A lysine near the C terminus stands out at this binding site, its long, positively charged side chain bordering a largely nonpolar helical surface. The target is a metalloregulator ArsR/SmtB family transcription factor from an unclassified Spirosoma, and the starting design is an 85-residue helical minibinder. All structures and binding effects described here are computed, and none is measured.

Target sequence: MPNLSIDRAADVLKAVAHPSRIRIVLALTQQASINVSSLQQQLQLEQSLLSQHLTKLKDKKILISQRQGSEIYYSLADPTVVDVLQLMLILTESKRKHRV

Starting design: SMTFAELMAQIAAEHNSAGIQRVVRVAQDQLENNPDLTTADVVDALADVFDELDESDYELFAVILLFLVAEIRERKKKKKKKKKQ

Predicted complex (target, then binder):
């Protein structure tokens, strides 16, 4: 992530700190590029809500979009945020086990 | 742009949490002592520190992780450029 600052890092983390937006980002780790109708079907989100989440992630440059025919496809702009999410999931799961 | 070391120095100067100070030291040591650092190494190095970390520090911990992962990825890019030369 070029020009990474504490302010930019905070913006990125705030943008992904939502269950639906985490699910969107994680779906894109499983499939490098995916259209809106497939995301809606996978995540079972109402179309207007999905559109709002996708717009927020794109505006913060976490996702990019590309039109291919009549479809809009989304992909990860930078995988760095995905690695952080996966590390946090591993670390929080490990801590949950140690507390029991 | 700031280096990882400069970012860690800024965080350590602005935050007096013992937990965050430990995270900063471990992250810097890992980057300095492991030129082929991976995300698996990061889990191994930070798991015990994270276990003791207060939840009020989780946001800053995630910021530090973002910088650390960005540095790991930048090192991989530099290695690929050297191979092409």

In the starting model, binder helix 4 lies across the target's N-terminal segment, from Leu4 to Leu13, and its C-terminal helix, from Pro79 onward. Binder helix 3 follows that C-terminal helix toward the lysine, Lys95. Each round makes substitutions in the current lead, initially the starting design, and they are carried forward only if predicted binding improves.

Round 1 builds the L66Y variant from the starting design, and it is predicted to be the stronger binder. Leu66, in helix 4, touches target Leu4, Ala9, Val12, Thr80 and Val84. Tyrosine gives up Leu4 and Val12 in this model but reaches Val81, so its longer, flat side chain probably fits better between the target helices. The variant becomes the current lead.

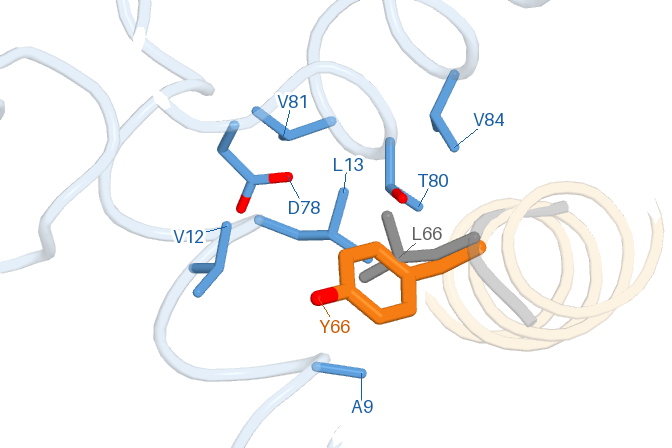
L66Y among target Ala9, Val12, Asp78, Thr80, Val81 and Val84, with the old side chain gray, the new one orange and target residues blue. In every panel, a dashed line is a polar contact in that particular model; the text follows the consensus of the predictions, so the two can differ.

Round 2 combines T39N, A47K and F67L, and of the lead and this variant, the better predicted binder is the variant. In helix 3, Asn39 keeps threonine's contact with target Leu87 and adds a hydrogen bond to Asp83, while Lys47, like the alanine it replaces, only skims the target. In helix 4, Leu67 retains target Leu4 and Ala9 but releases Ser5 and Ile6. Binder Ile11, Val63 and Tyr66 gain target Ile6, Ala10 and Val12, respectively. The hydrogen bond or a closer overall fit may be responsible, but no substitution is isolated. All three are carried forward.

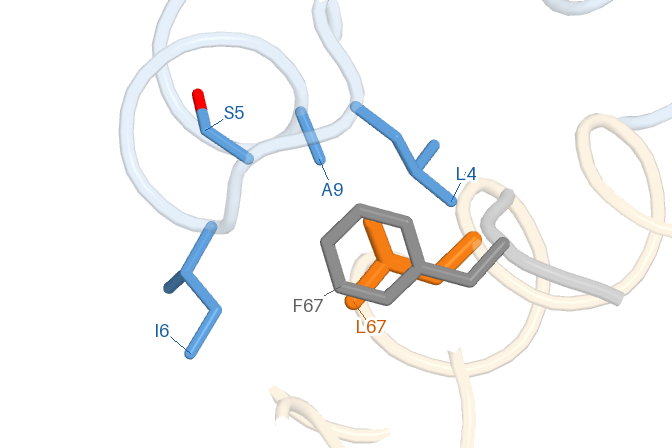
F67L beside target Leu4, Ser5, Ile6 and Ala9.

When V63A is modeled in round 3, the complex is destabilized. Val63, in helix 4, rests against target Ala10 and Leu13, which alanine scarcely reaches, and binder Leu7 also loses target Leu4. Removing valine's methyl groups probably leaves this nonpolar patch underfilled.

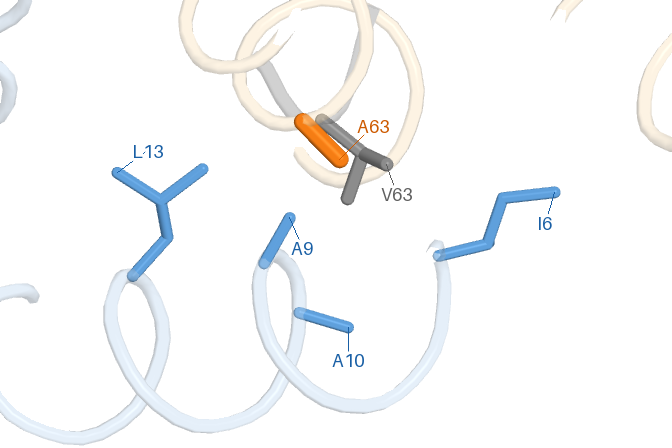
V63A facing target Ala9, Ala10 and Leu13.

Relative to the current lead, R73K in round 4 leaves the predicted association about the same. At this helix 4 position, both arginine and lysine lie against target Pro79 and Thr80 and form a salt bridge with Asp83. Either long, positive side chain appears adequate, and Arg73 stays.

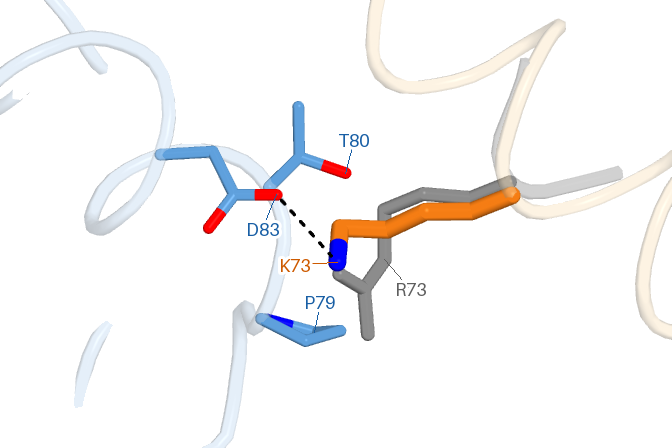
R73K near target Pro79, Thr80 and Asp83.

With Y66W, A70L and K78Y in round 5, predicted binding falls sharply. In the current lead, the Tyr66 hydroxyl is hydrogen-bonded to target Asp78. Tryptophan keeps the nonpolar contacts but loses that bond, and binder Leu65 and Leu67 lose target Val84 and Ala9, respectively. Leu70 meets target Leu4 and Thr80 more fully than alanine does, while binder position 78 goes from grazing target Met1 to having no persistent contact. The added bulk may displace helix 4, although this round cannot apportion the loss.

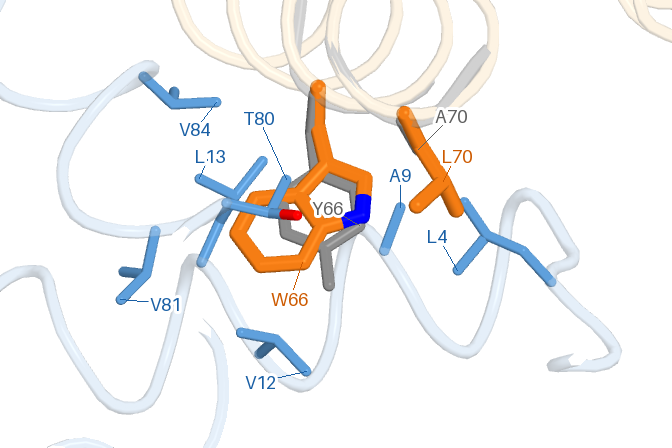
Y66W and A70L among target Leu4, Ala9, Val12, Thr80, Val81 and Val84.

Round 6 builds a variant with V63Y, L65N and L67F, all in helix 4, and it is predicted to be a far weaker binder. Tyr63 adds target Ala9 and Phe67 regains Ser5 and Ile6, yet binder Gln10 and Ile11 lose their hold on Ile6. Leu65 spans target Val84, Leu87 and Met88, whereas Asn65 keeps only Leu87. A polar amide suits that hydrophobic surface poorly, and the new rings may also crowd the interface.

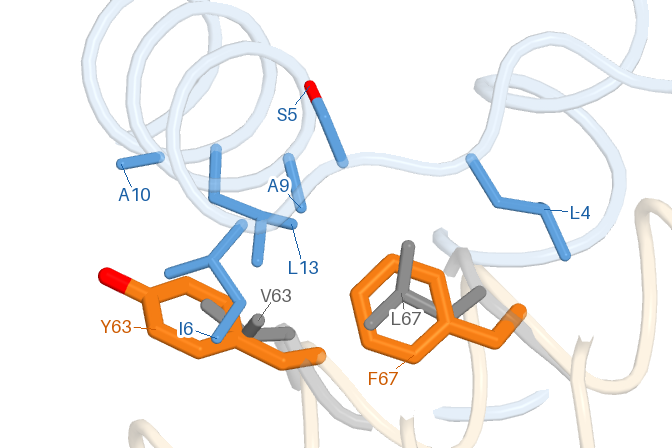
L67F and V63Y beside target Leu4, Ser5, Ile6, Ala9, Ala10 and Leu13.

Round 7 introduces Y58N, L65M and L67Y, and the better predicted binder of the pair is the current lead. Shortening Tyr58 in helix 4 removes its hydrogen bond to target Lys95, and Met65 keeps Leu87 but not Val84 or Met88. Tyr67 trades target Leu4 for Ser5, hydrogen-bonding to its backbone, while binder Ala62 and Val63 both lose target Leu13. The new bond apparently fails to offset the combined losses.

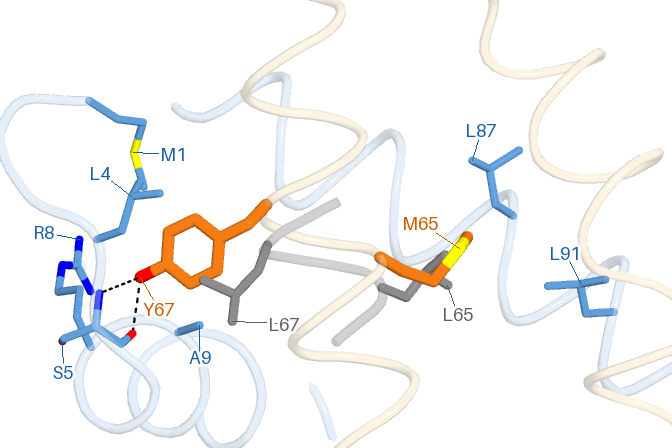
L67Y and L65M with target Leu4, Ser5, Ala9, Leu87 and Leu91.

Modeling L65W in round 8 strongly destabilizes the complex. Tryptophan still touches target Val84 and Leu87 but loses Met88. The disturbance spreads: binder Phe50 also loses Met88, Val63 loses target Ala10, and Val43 shifts from target Ile90 to Leu87. The indole is probably too large for the space leucine occupies.

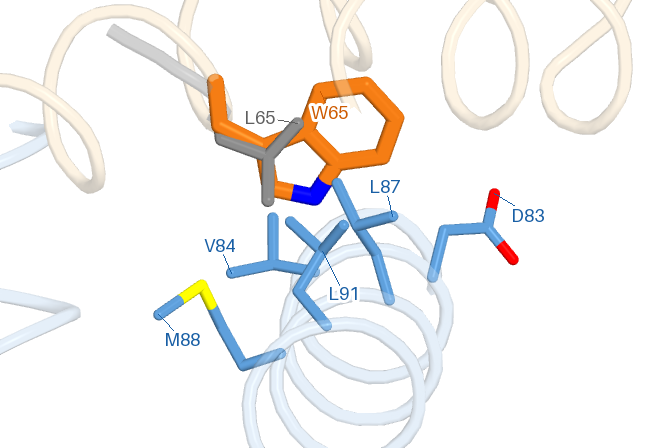
L65W against target Val84, Leu87, Met88 and Leu91.

In round 9, V43I makes no appreciable difference to the predicted association. Val43, in helix 3, contacts target Ile90, and isoleucine extends this to Leu87 and Leu91. The position evidently has room for another carbon, but the contacts do not explain why the wider coverage brings no gain. Val43 is retained.

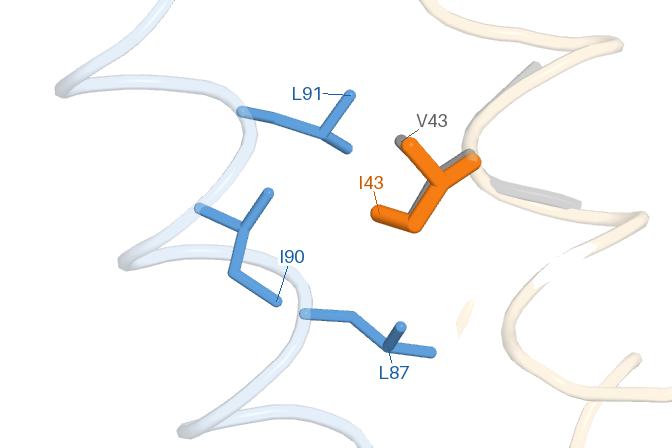
V43I beside target Leu87, Ile90 and Leu91.

Round 10 applies F50H, L53S and F61I, and predicted binding drops steeply. Phe50, in helix 3, covers target Met88, Leu91, Thr92 and Lys95 and makes a backbone hydrogen bond to Lys95, whereas histidine merely leans on the lysine. Phe61, in helix 4, covers Met88 and Leu91, but isoleucine only brushes Met88. In the intervening loop, Ser53 preserves leucine's backbone bond to Lys95. Loss of the paired phenyl rings from this hydrophobic patch is the likeliest cause, though neither is tested alone.

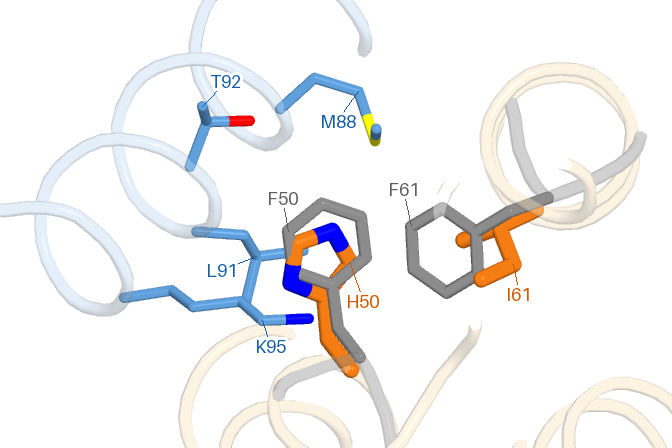
F50H and F61I around target Met88, Leu91, Thr92 and Lys95.

The round 11 variant carries L7F, L46R and L67I and is predicted to bind more weakly than the lead. In helix 1, Phe7 adds target Ser5 to leucine's contacts with Leu4 and Ile6, while position 46 in helix 3 stays at the fringe of target Leu91. Ile67 keeps target Leu4 but loses Ala9, and binder Tyr66 and Val43 lose target Asp78 and Ile90, respectively. Isoleucine's branch near the backbone may alter the seating of helix 4, but the other substitutions could contribute.

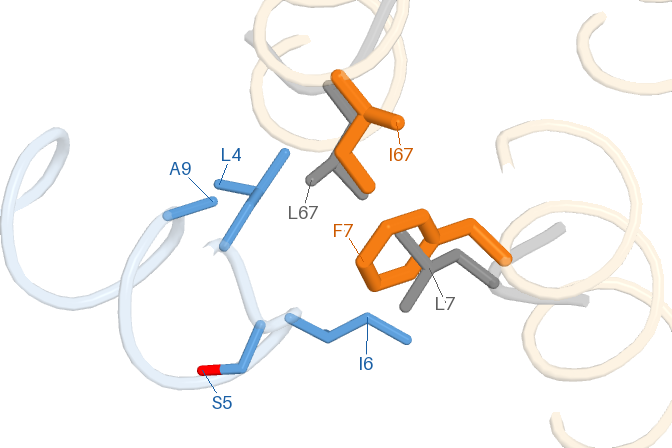
L7F and L67I next to target Leu4, Ser5, Ile6 and Ala9.

Round 12 tests Y66W alone, and of the two designs, the predictions favor the current lead. Tryptophan again retains target Ala9, Val12, Thr80, Val81 and Val84 while losing the bond to Asp78, and binder Leu65 again loses Val84. An aromatic ring therefore seems insufficient without tyrosine's shape and hydroxyl. The loss is smaller than in round 5, suggesting that A70L, K78Y or both add a penalty there.

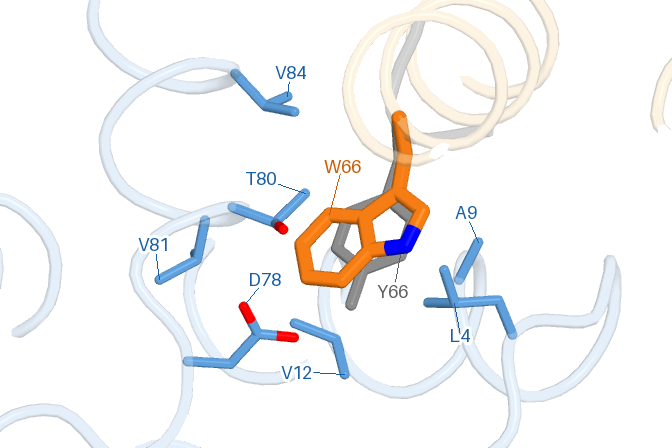
Y66W among target Ala9, Val12, Asp78, Thr80, Val81 and Val84.

When F50I, D51G and Y66G are modeled together in round 13, the complex is greatly destabilized. Ile50 keeps target Leu91 and Thr92 but loses Met88 and Lys95. Its neighbor at position 51 has only marginal contact before and after. Gly66 forfeits nearly all of tyrosine's interactions, probably leaving a cavity, and glycine also tends to weaken helices. Any of these changes could share in the loss.

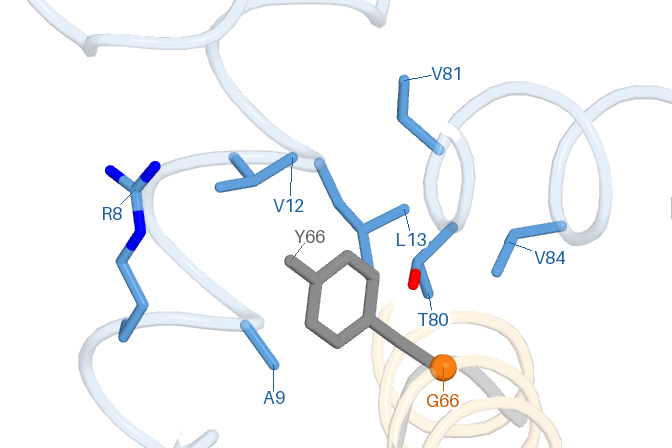
Y66G facing target Ala9, Val12, Thr80, Val81 and Val84.

Relative to the lead, L65F in round 14 weakens the predicted association. Phenylalanine keeps target Val84, Leu87 and Met88 and adds Leu91, but binder Tyr66 loses target Asp78 and Val43 slides from target Ile90 to Leu87. As with tryptophan, though less severely, a ring here seems to improve its own reach or fill at the expense of its neighbors' fit.

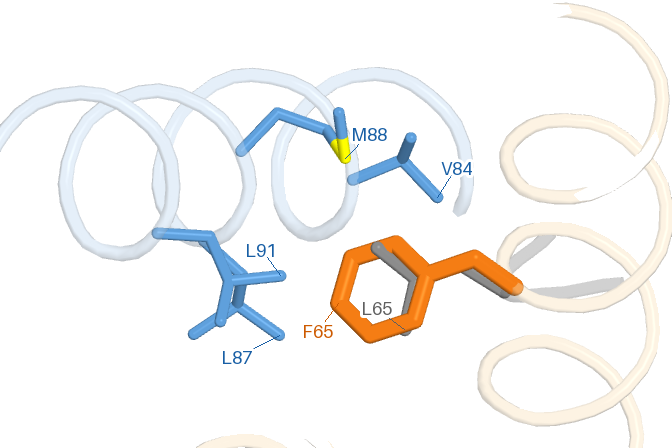
L65F against target Val84, Leu87, Met88 and Leu91.

With Y66R in round 15, predicted binding goes down by a wide margin. Arginine forms a salt bridge with target Asp78 and a hydrogen bond to Thr80, yet loses Val81. Binder Ala62, Val69 and Arg73 also lose contacts with target Leu13, Val84 and Thr80, respectively. Placing a charge in this mostly nonpolar pocket probably costs more than the salt bridge returns.

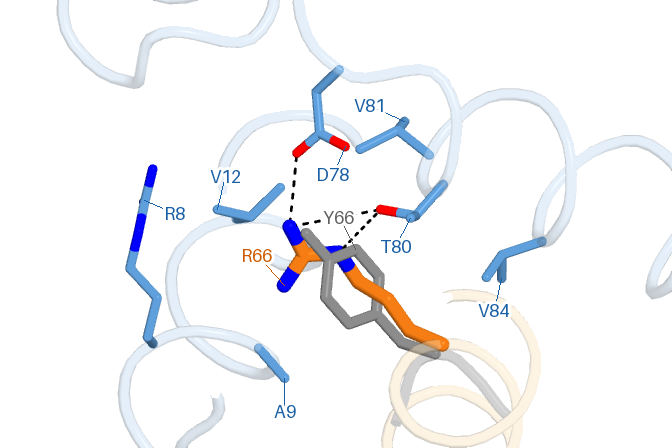
Y66R among target Ala9, Val12, Asp78, Thr80, Val81 and Val84.

Round 16 builds the E71D variant, which is predicted to be neither appreciably stronger nor weaker. Glu71, in helix 4, only grazes target Leu4, and the shorter aspartate makes no lasting contact. There appears to be little to lose here, and Glu71 stays.

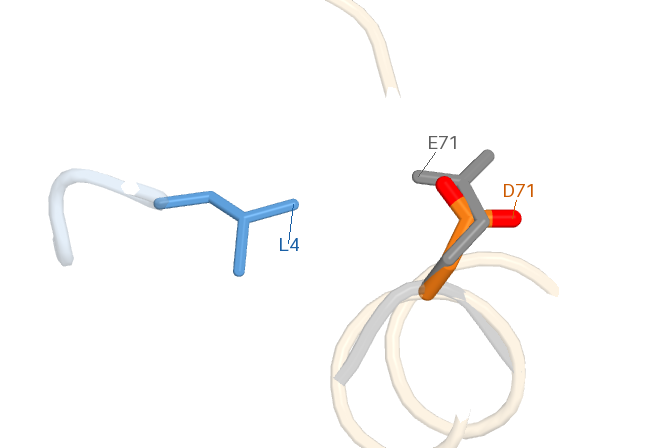
E71D near target Leu4.

Round 17 combines F61Y, Y66T and E71Q, and the better predicted binder is, by far, the current lead. Tyr61 keeps phenylalanine's contacts with target Met88 and Leu91, although binder Phe50 loses Met88, and Gln71 sits clear of the target. Thr66 retains only target Ala9 and Val84, and binder Leu65 loses Val84. An underfilled pocket at position 66 is a plausible cause, but the added hydroxyl at position 61 may also matter.

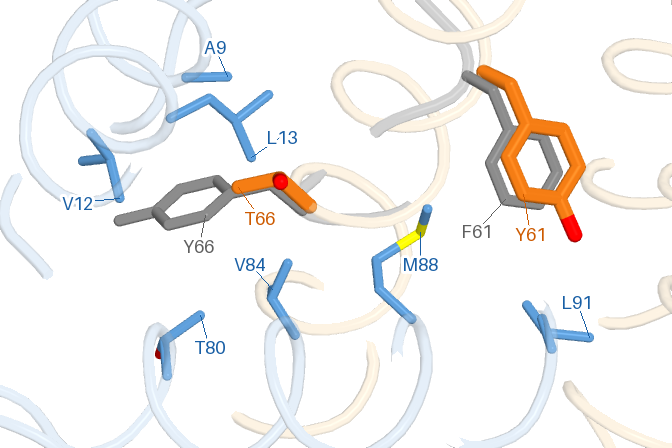
Y66T and F61Y with target Ala9, Val12, Thr80, Val84, Met88 and Leu91.

When E71Q is modeled alone in round 18, the complex is essentially unaffected. Glutamine grazes target Leu4 as glutamate does, so the charge seems unimportant, and the round 17 loss points to F61Y, Y66T or both. The lead is unchanged.

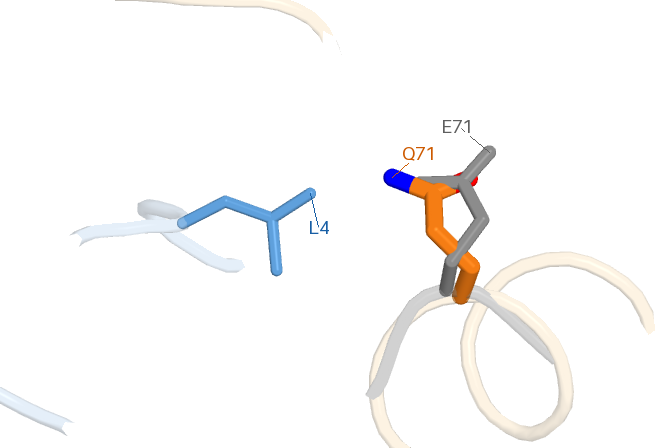
E71Q near target Leu4.

In round 19, L46E leaves the predicted association much as it is. Leucine and glutamate alike make only glancing contact with target Leu91, while binder Val43 picks up target Leu87. Position 46 is probably too peripheral for the charge to affect the interface, and Leu46 is retained.

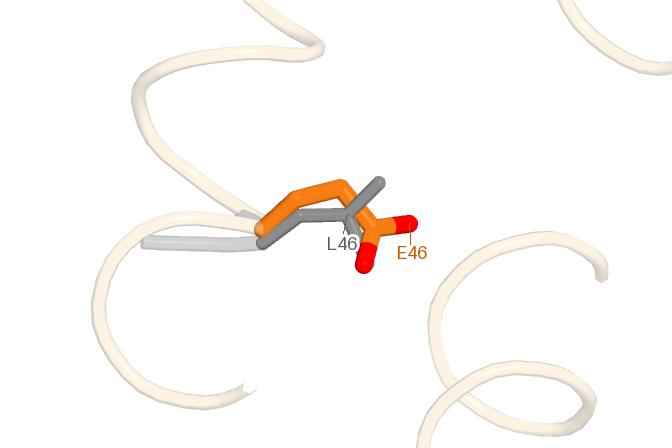
L46E, with no target residue close enough to be drawn.

The best design overall is the round 2 variant, carrying T39N, A47K, L66Y and F67L. Its interface is modeled with confidence, and it is predicted to bind far better than the starting design.

Final design: SMTFAELMAQIAAEHNSAGIQRVVRVAQDQLENNPDLTNADVVDALKDVFDELDESDYELFAVILYLLVAEIRERKKKKKKKKKQ

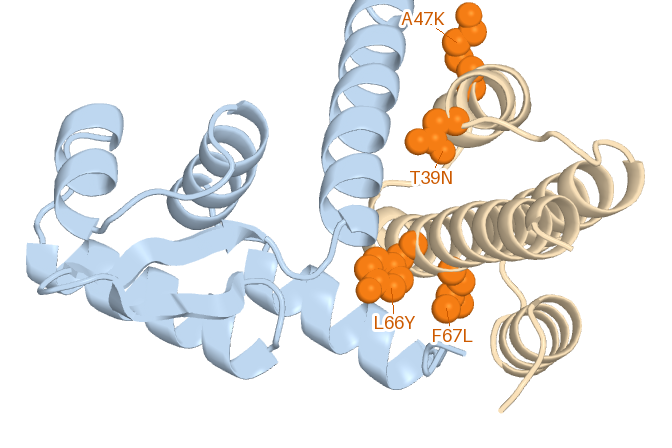
The final complex, with the target pale blue, the binder pale orange and side chains that differ from the start as orange spheres.

Against this target, the predictions favor a closely fitted nonpolar core on binder helix 4. The clearest preference is for tyrosine at position 66, which fills the pocket lined by target Ala9, Val12, Thr80, Val81 and Val84 and can hydrogen-bond to Asp78. Beside it, they favor leucine at position 65, against target Val84, Leu87 and Met88, and valine over alanine at position 63, against target Ala10 and Leu13.

Combined substitutions give less direct support for phenylalanines at binder positions 50 and 61 over target Met88 and Leu91, for Leu67 against target Leu4 and Ala9, and for hydrogen bonds from binder Asn39 and Tyr58 to target Asp83 and Lys95, respectively. Position 73 accepts arginine or lysine opposite target Asp83, position 43 accepts valine or isoleucine, and positions 46 and 71 tolerate the polar replacements tested singly.

The predictions disfavor aromatic rings at position 65, tryptophan or arginine at position 66, and trimming the nonpolar side chains of the core. An extra contact or salt bridge is not expected to help when it unseats the neighboring residues.